# Fitting a helical minibinder to an acidic strand surface

A protein surface that mixes glutamates with nonpolar side chains poses a chemical problem: a binder has to cover the greasy parts without stranding charges away from water. The site studied here, on a transposase IS200-like domain-containing protein from Bacillaceae, was such a surface. Its strands were flanked by a loop carrying histidine and phenylalanine and by a helix carrying tryptophan, tyrosine and arginine. All structures and binding effects described here were inferred by computation, and none was observed experimentally.

Target sequence: MSWRDDYKNQNYRSRRVLQIVNDHGDEMEIETISIKDHWHVIITICQEKHPFSEYLAEGIDHKSEKAAARKALKKLYQKAYPNQ

Starting binder: DRDRQVRRFAMRLRRLVFIAPLSDADRARAEALLDELSAVLNRLDELGGRDPAEDRRLRAEGRAIAERIKALVPGLGDEEIRAVVEYLAEVPQ

The 93-residue binder met the site mainly through helices 1 and 2. Each mutant was made from, and compared with, the reference, meaning the top-ranked design at that point.

## R to A at position 15, R to Y at position 27

Binder R15, in helix 1, formed salt bridges with target E29 and E31 and lay against I42 and T44, close to the target's own R15. Binder R27, in helix 2, rested on target R4 despite their shared charge. The mutant ranked far lower and was dropped. No reliable complex could be modelled. Losing the salt bridges was a plausible cause, but the edits could not be separated.

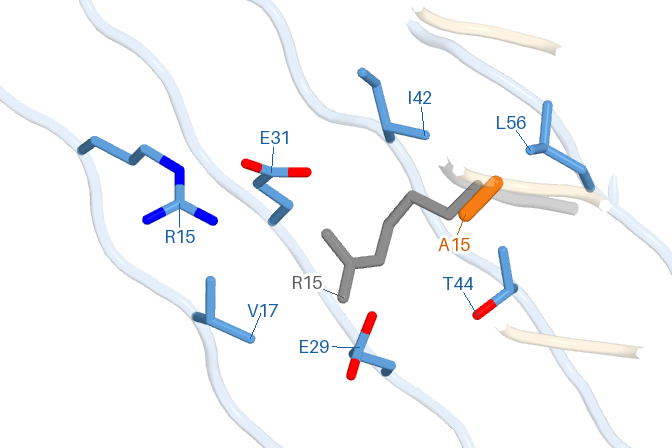
R to A at position 15 near target E29, E31, I42 and T44, with the old side chain gray, the new one orange and target residues blue. Throughout, dashed lines are the polar contacts of just the one model drawn; only those that persist from model to model count as bonds in the text.

## M to F at position 11, P to G at position 21, S to A at position 38

Binder M11, in helix 1, spanned target E29, T44, I45 and C46. Loop residue P21 touched target K8, and S38 in helix 2 hydrogen-bonded to target E54. These edits were predicted to destabilize the complex greatly and were discarded. F11 touched target C46 and E54, G21 only grazed target R4, and A38 lost contact. A rigid ring may have fitted the strands less well than flexible methionine, though the lost hydrogen bond could also have mattered.

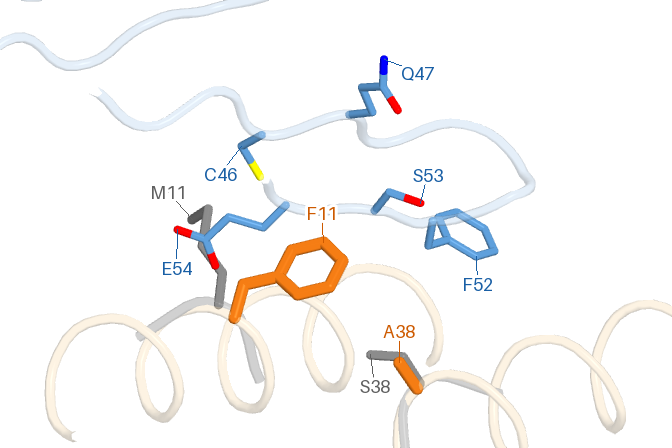
M to F at position 11 and S to A at position 38 near target C46, F52 and E54, with the old binder laid onto the new pose.

## R to K at position 14, R to W at position 27

Binder R14, in helix 1, paired with target E54 and leaned on L56, while binder R27 lay against target R4. The combination was computed to be strongly unfavorable and was not kept. Its placement on the target was too uncertain to read contacts. Lysine preserved the charge, so either arginine's reach and shape mattered or the bulky tryptophan was disruptive.

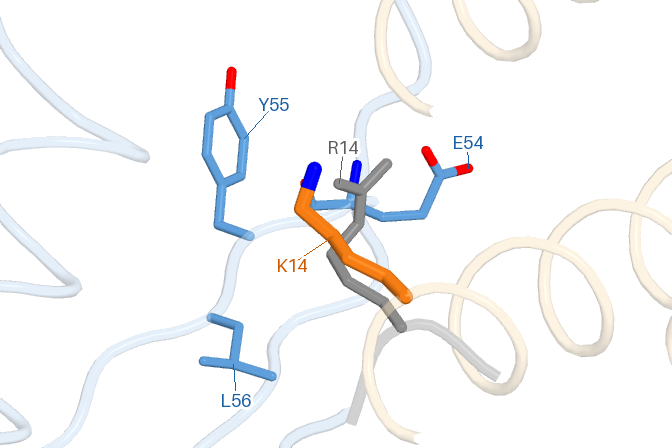
R to K at position 14 beside target E54, Y55 and L56.

## F to A at position 18, A to Q at position 20, P to D at position 21

Binder F18, late in helix 1, covered target W3, I42, L56 and E58 and made a backbone hydrogen bond with target R4. In the following loop, A20 brushed target R4 and P21 touched K8. This mutant ranked lower, leaving the reference in place. A18 kept only the backbone bond and target L56. Q20 hydrogen-bonded to target R4 and K8, and D21 bonded to S2 and paired with R4 but approached the acidic D5. These exposed polar contacts perhaps failed to repay the lost nonpolar cover.

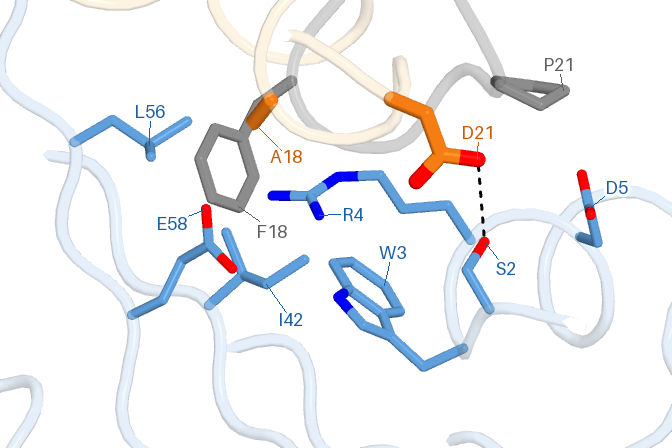
F to A at position 18 and P to D at position 21 near target W3, R4, D5 and L56.

## R to K at position 4, A to S at position 20

Binder R4, early in helix 1, only skimmed target E27 and E48, and binder A20 only skimmed target R4. The pair was predicted to stabilize the complex and became the reference. K4 formed a salt bridge with target E48 and lay on F52, and binder R7 gained a salt bridge with target E54. S20 remained marginal, so the lysine seemed the likelier contributor, although it was not tested alone.

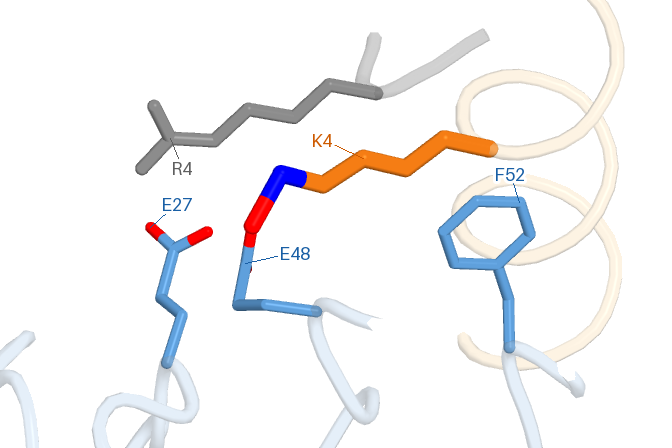
R to K at position 4 near target E27, E48 and F52.

## F to V at position 18, D to K at position 45

Binder F18 still covered the patch around target W3, I42 and L56, while D45 in helix 2 lightly touched target H50, P51 and F52. Together the edits were computed to be unfavorable and were set aside. V18 retained target L56, E58 and the backbone bond. K45 settled against target H50 and F52, while binder K4 left F52, suggesting that the two lysines competed for that loop.

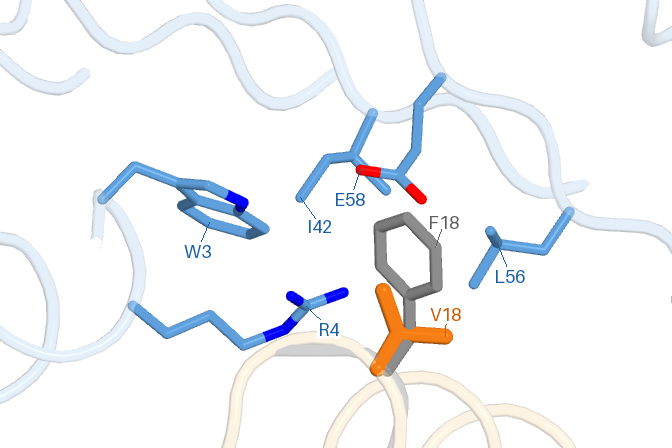
F to V at position 18 near target W3, R4, I42, L56 and E58.

## D to A at position 3, R to H at position 8, S to L at position 38

In helix 1, binder D3 touched target F52 and R8 formed salt bridges with target E27 and E48. Binder S38 hydrogen-bonded to target E54. The mutant ranked below the reference, which stayed. A3 lost contact, H8 met target C46, and L38 lay against target S53 and E54. Binder R7 lost its salt bridge to E54, so leucine may have crowded that carboxylate, but no edit was isolated.

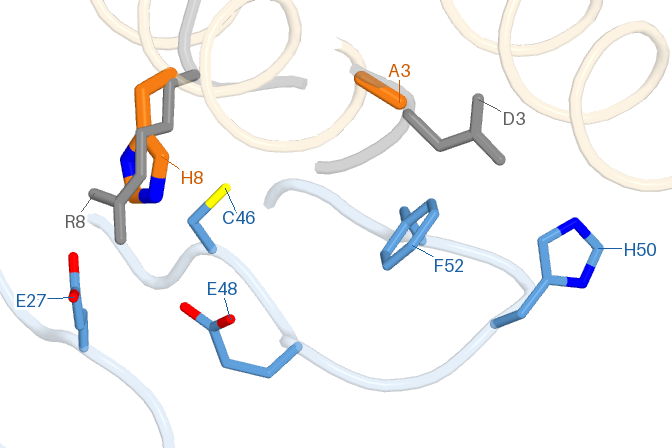
R to H at position 8 and D to A at position 3 near target E27, C46, E48 and F52.

## L to I at position 41

Binder L41, in helix 2, had no lasting contact with the target. The edit was predicted to destabilize the complex and was rejected. I41 made no contact either, yet binder D3 and K4 both came off target F52. The effect was presumably indirect, perhaps because a beta-branched side chain altered how the helices sat together.

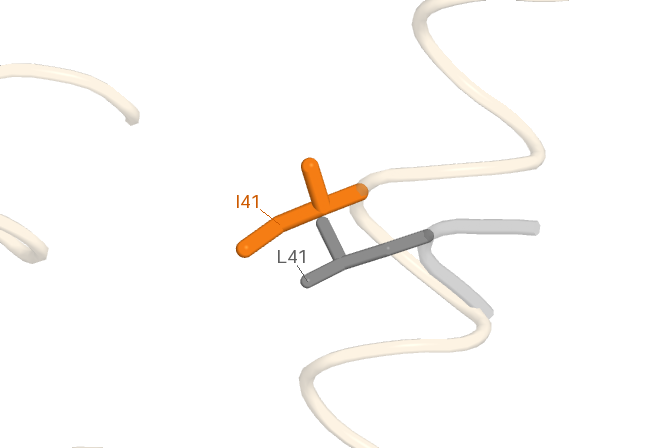
L to I at position 41, with no target residue near enough to draw.

## F to V at position 18

This edit was now made alone, replacing the binder ring that covered target W3, I42, L56 and E58. The mutant ranked higher and became the reference. V18 gave up target W3 and I42 but kept L56, E58 and the backbone bond with R4. Binder M11 and R14 both gained contact with target L56, suggesting that a compact side chain let helix 1 seat better. The result also pointed to K45 as the liability in the earlier pairing.

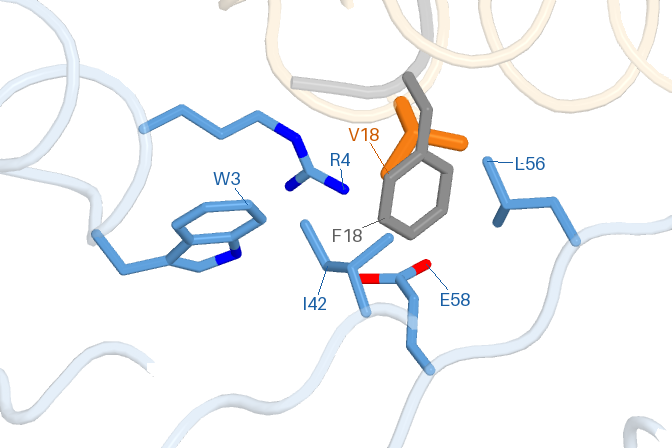
F to V at position 18 beside target W3, R4, I42, L56 and E58.

## R to I at position 15

In this reference, binder R15 hydrogen-bonded to target Y7 and paired with E31, still near target R15. Isoleucine was computed to be highly unfavorable and was not adopted. It touched only target T44. As with the earlier alanine, a short nonpolar side chain could not supply the polar contacts, which apparently outweighed any repulsion between the arginines.

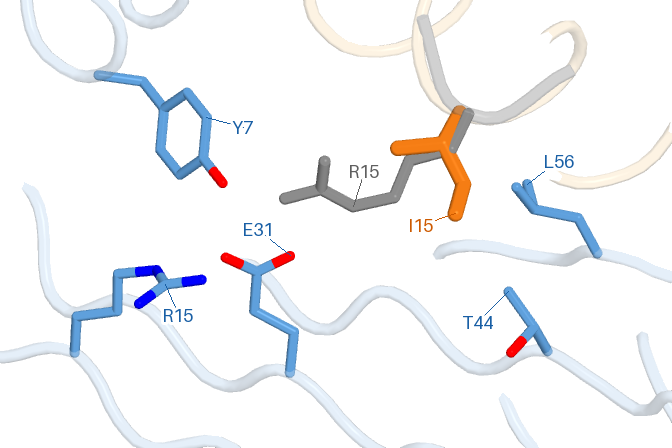
R to I at position 15 near target Y7, R15, E31 and T44.

## I to V at position 19

Binder I19, at the end of helix 1, rested on target Y7. Shortening it gave a lower rank, and isoleucine was retained. V19 touched both target W3 and Y7, but at the far end binder D1, D3 and R7 lost contacts with the target's H50–F52 loop. The helix may have shifted to accommodate the smaller residue, though the local contacts did not explain the loss.

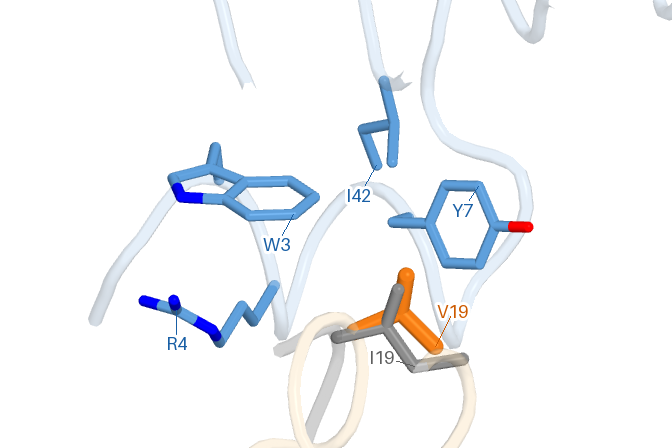
I to V at position 19 near target W3, R4, Y7 and I42.

## R to H at position 8, A to V at position 10, P to Q at position 74

Binder R8 by now only grazed target E27, C46 and E48. A10, also in helix 1, scarcely reached target E54, and loop residue P74 made no contact. The set was computed to be favorable and was carried forward as the reference. H8 lay against target C46, and both V10 and binder R7 pressed against target E54. Q74 stayed off the interface. Closer packing along helix 1 was the likely benefit, though this mutant could not apportion it.

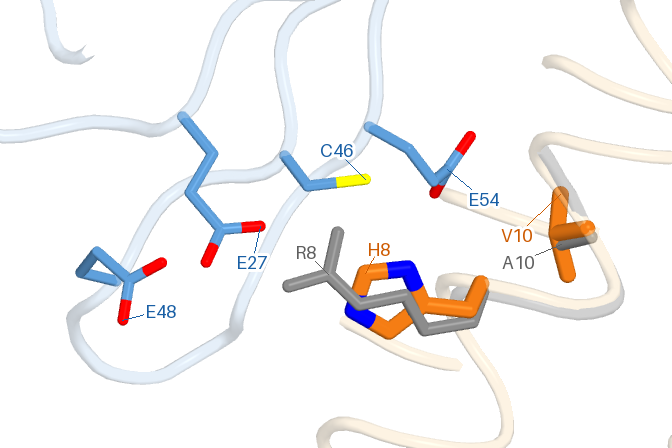
R to H at position 8 and A to V at position 10 near target E27, C46, E48 and E54.

## R to L at position 7, V to W at position 18, D to V at position 45

Binder R7, in helix 1, hydrogen-bonded to the backbone of target P51, lay on F52 and paired with E54. V18 touched target L56 and E58, and D45 hydrogen-bonded to target H50. The mutant ranked much lower and was abandoned. L7 kept only target F52, and V45 touched H50 and F52 without the hydrogen bond. W18 reached target I42 and bonded to E58, but binder V10 and R14 lost their hold on E54 and L56, respectively. Lost polar anchors and added bulk could both have contributed.

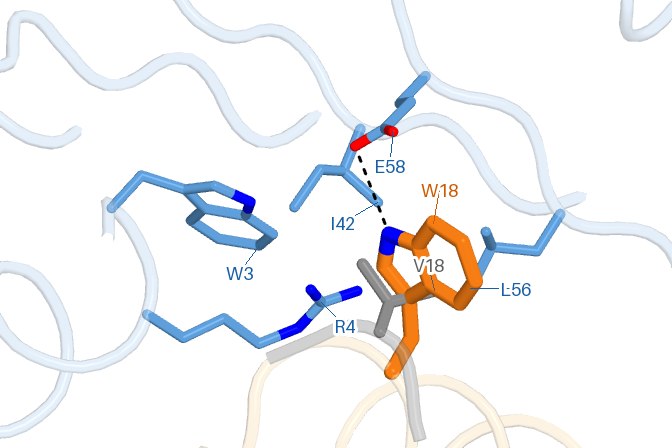
V to W at position 18 near target W3, R4, I42, L56 and E58.

## V to H at position 18

Binder V18 sat on target L56 and E58, with its backbone bonded to target R4. Histidine was predicted to destabilize the complex, so valine stayed. H18 added contact with target I42 and a hydrogen bond to E58, but binder M11 left target Y55 and R14 left L56. Phenylalanine and tryptophan had also reached I42 with R14 off L56, suggesting that rings here interfered with neighboring contacts.

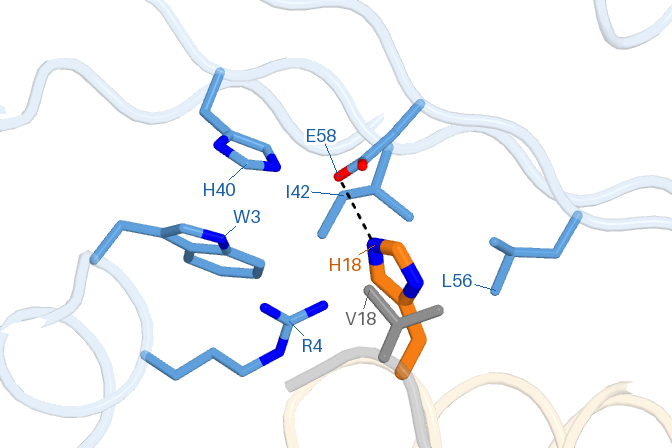
V to H at position 18 near target H40, I42, L56 and E58.

## V to A at position 10

This edit restored the starting residue where binder V10 pressed against target E54. The mutant fell far below the reference and was discarded. A10 hardly reached E54, and binder R7 lost both its packing against E54 and its bond to the target P51 backbone. Valine therefore seemed to buttress the arginine, and probably contributed to the earlier three-edit gain.

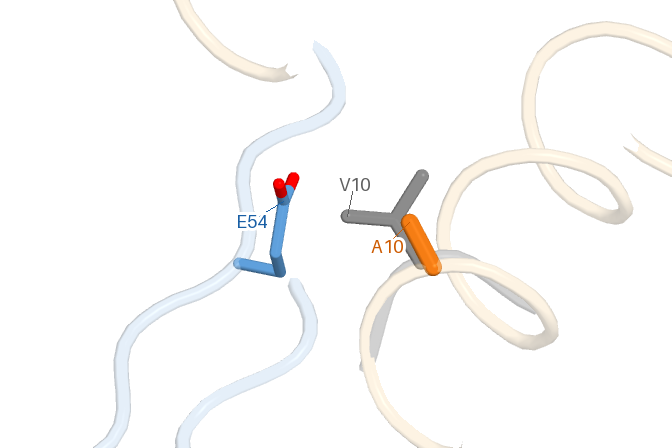
V to A at position 10 beside target E54.

## R to G at position 7, H to M at position 8

Binder R7 linked target P51, F52 and E54, while H8 touched target C46. A large destabilization was predicted, and the reference was unchanged. G7 only brushed target P51 and F52, and M8 found no stable partner. Removing arginine's network probably cost the most, and glycine may also have loosened the helix, but the edits were not separated.

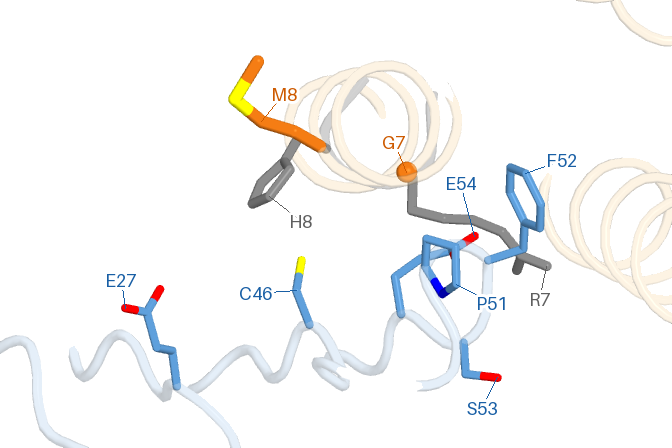
R to G at position 7 and H to M at position 8 near target C46, P51, F52 and E54.

## R to M at position 7, R to E at position 14, R to I at position 27

Binder R7 and R14 both formed salt bridges with target E54, and binder R27 lay on target R4. This combination was computed to be very unfavorable and was dropped. No trustworthy binding mode emerged. Removing both partners of target E54 and adding a negative charge beside it offered a likely explanation, although a role for position 27 could not be excluded.

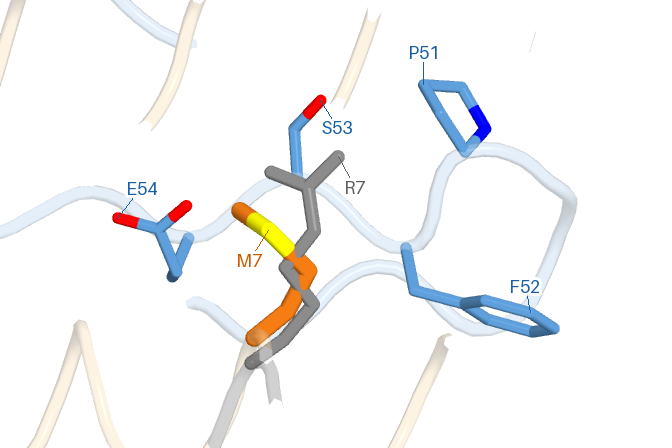
R to M at position 7 near target P51, F52, S53 and E54, with the mutant laid onto the earlier design's pose.

## R to F at position 14

Binder R14 paired with target E54 and leaned on L56. With phenylalanine the design ranked far lower, and arginine was kept. F14 made only glancing contact with either residue. Arginine apparently supplied both a charged tip and a long stem for packing, a combination that lysine and glutamate might also have failed to match in the earlier mutants.

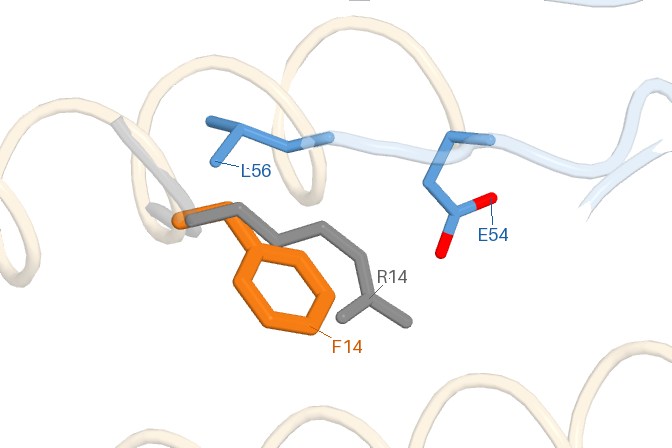
R to F at position 14 beside target E54 and L56.

## D to K at position 1, V to A at position 10, M to Q at position 11

Binder D1, at the N terminus, touched target F52, V10 touched E54, and M11 covered T44, C46, E54 and Y55. The edits were predicted to destabilize the complex severely and were not kept. K1 lost contact and A10 hardly reached target E54. Q11 kept much of methionine's footprint and hydrogen-bonded to the backbone of target I45 and Y55. Alanine at position 10 had been very costly alone, so the other edits could not be judged.

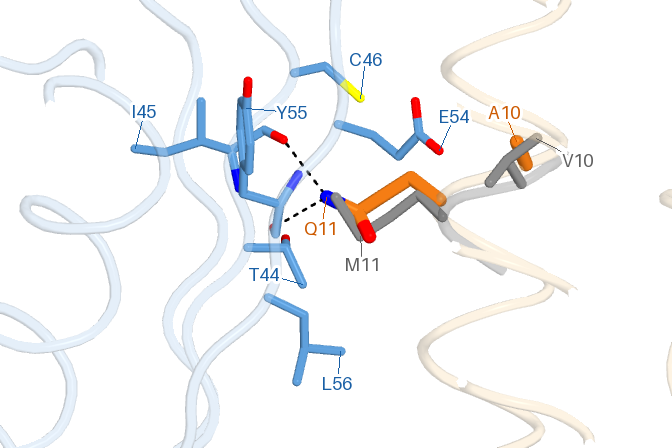
M to Q at position 11 and V to A at position 10 near target T44, I45, C46, E54 and Y55.

## The final design

The best design carried R to K at position 4, R to H at position 8, A to V at position 10, F to V at position 18, A to S at position 20 and P to Q at position 74. It ranked far higher than the start, and its interface was predicted with confidence.

Final binder: DRDKQVRHFVMRLRRLVVISPLSDADRARAEALLDELSAVLNRLDELGGRDPAEDRRLRAEGRAIAERIKALVQGLGDEEIRAVVEYLAEVPQ

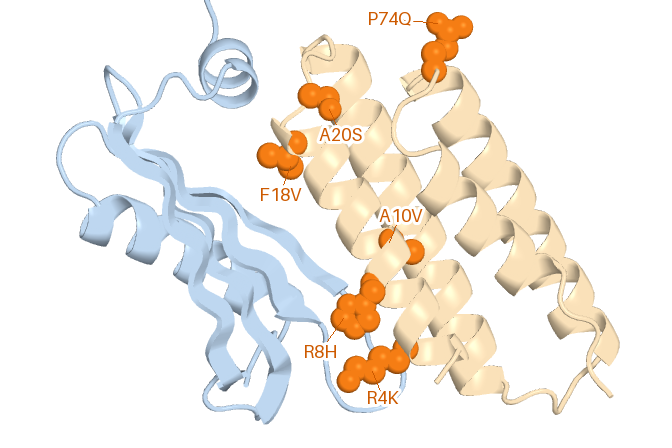
The whole final complex, with the target pale blue, the binder pale orange and side chains that differ from the start shown as orange spheres.

## What this target wanted from a binder

The predictions favored an interface carried by helix 1 and organized around target E54, with arginines at binder positions 7 and 14 as its salt-bridge partners and valine at position 10 packed against it. They also favored arginine at position 15 for target Y7 and E31, compact valine at position 18 over target L56, and isoleucine at position 19 against target Y7. Single edits supported the choices at positions 10, 14, 15, 18 and 19, while the case for position 7 came from combinations.

Less direct evidence favored binder K4 for target E48 and F52, H8 for C46, and flexible M11 across the strands. From helix 2, binder S38, N42 and D45 supplied hydrogen bonds to target E54, S53 and H50, respectively. Binder R27 was never changed alone, so its role remained unresolved.

The predictions argued against nonpolar replacements for the helix 1 arginines at positions 7, 14 and 15, shrinking position 10 or 19, rings at position 18, lysine at position 45 and isoleucine at position 41. A new local contact was often not enough when neighboring residues lost theirs.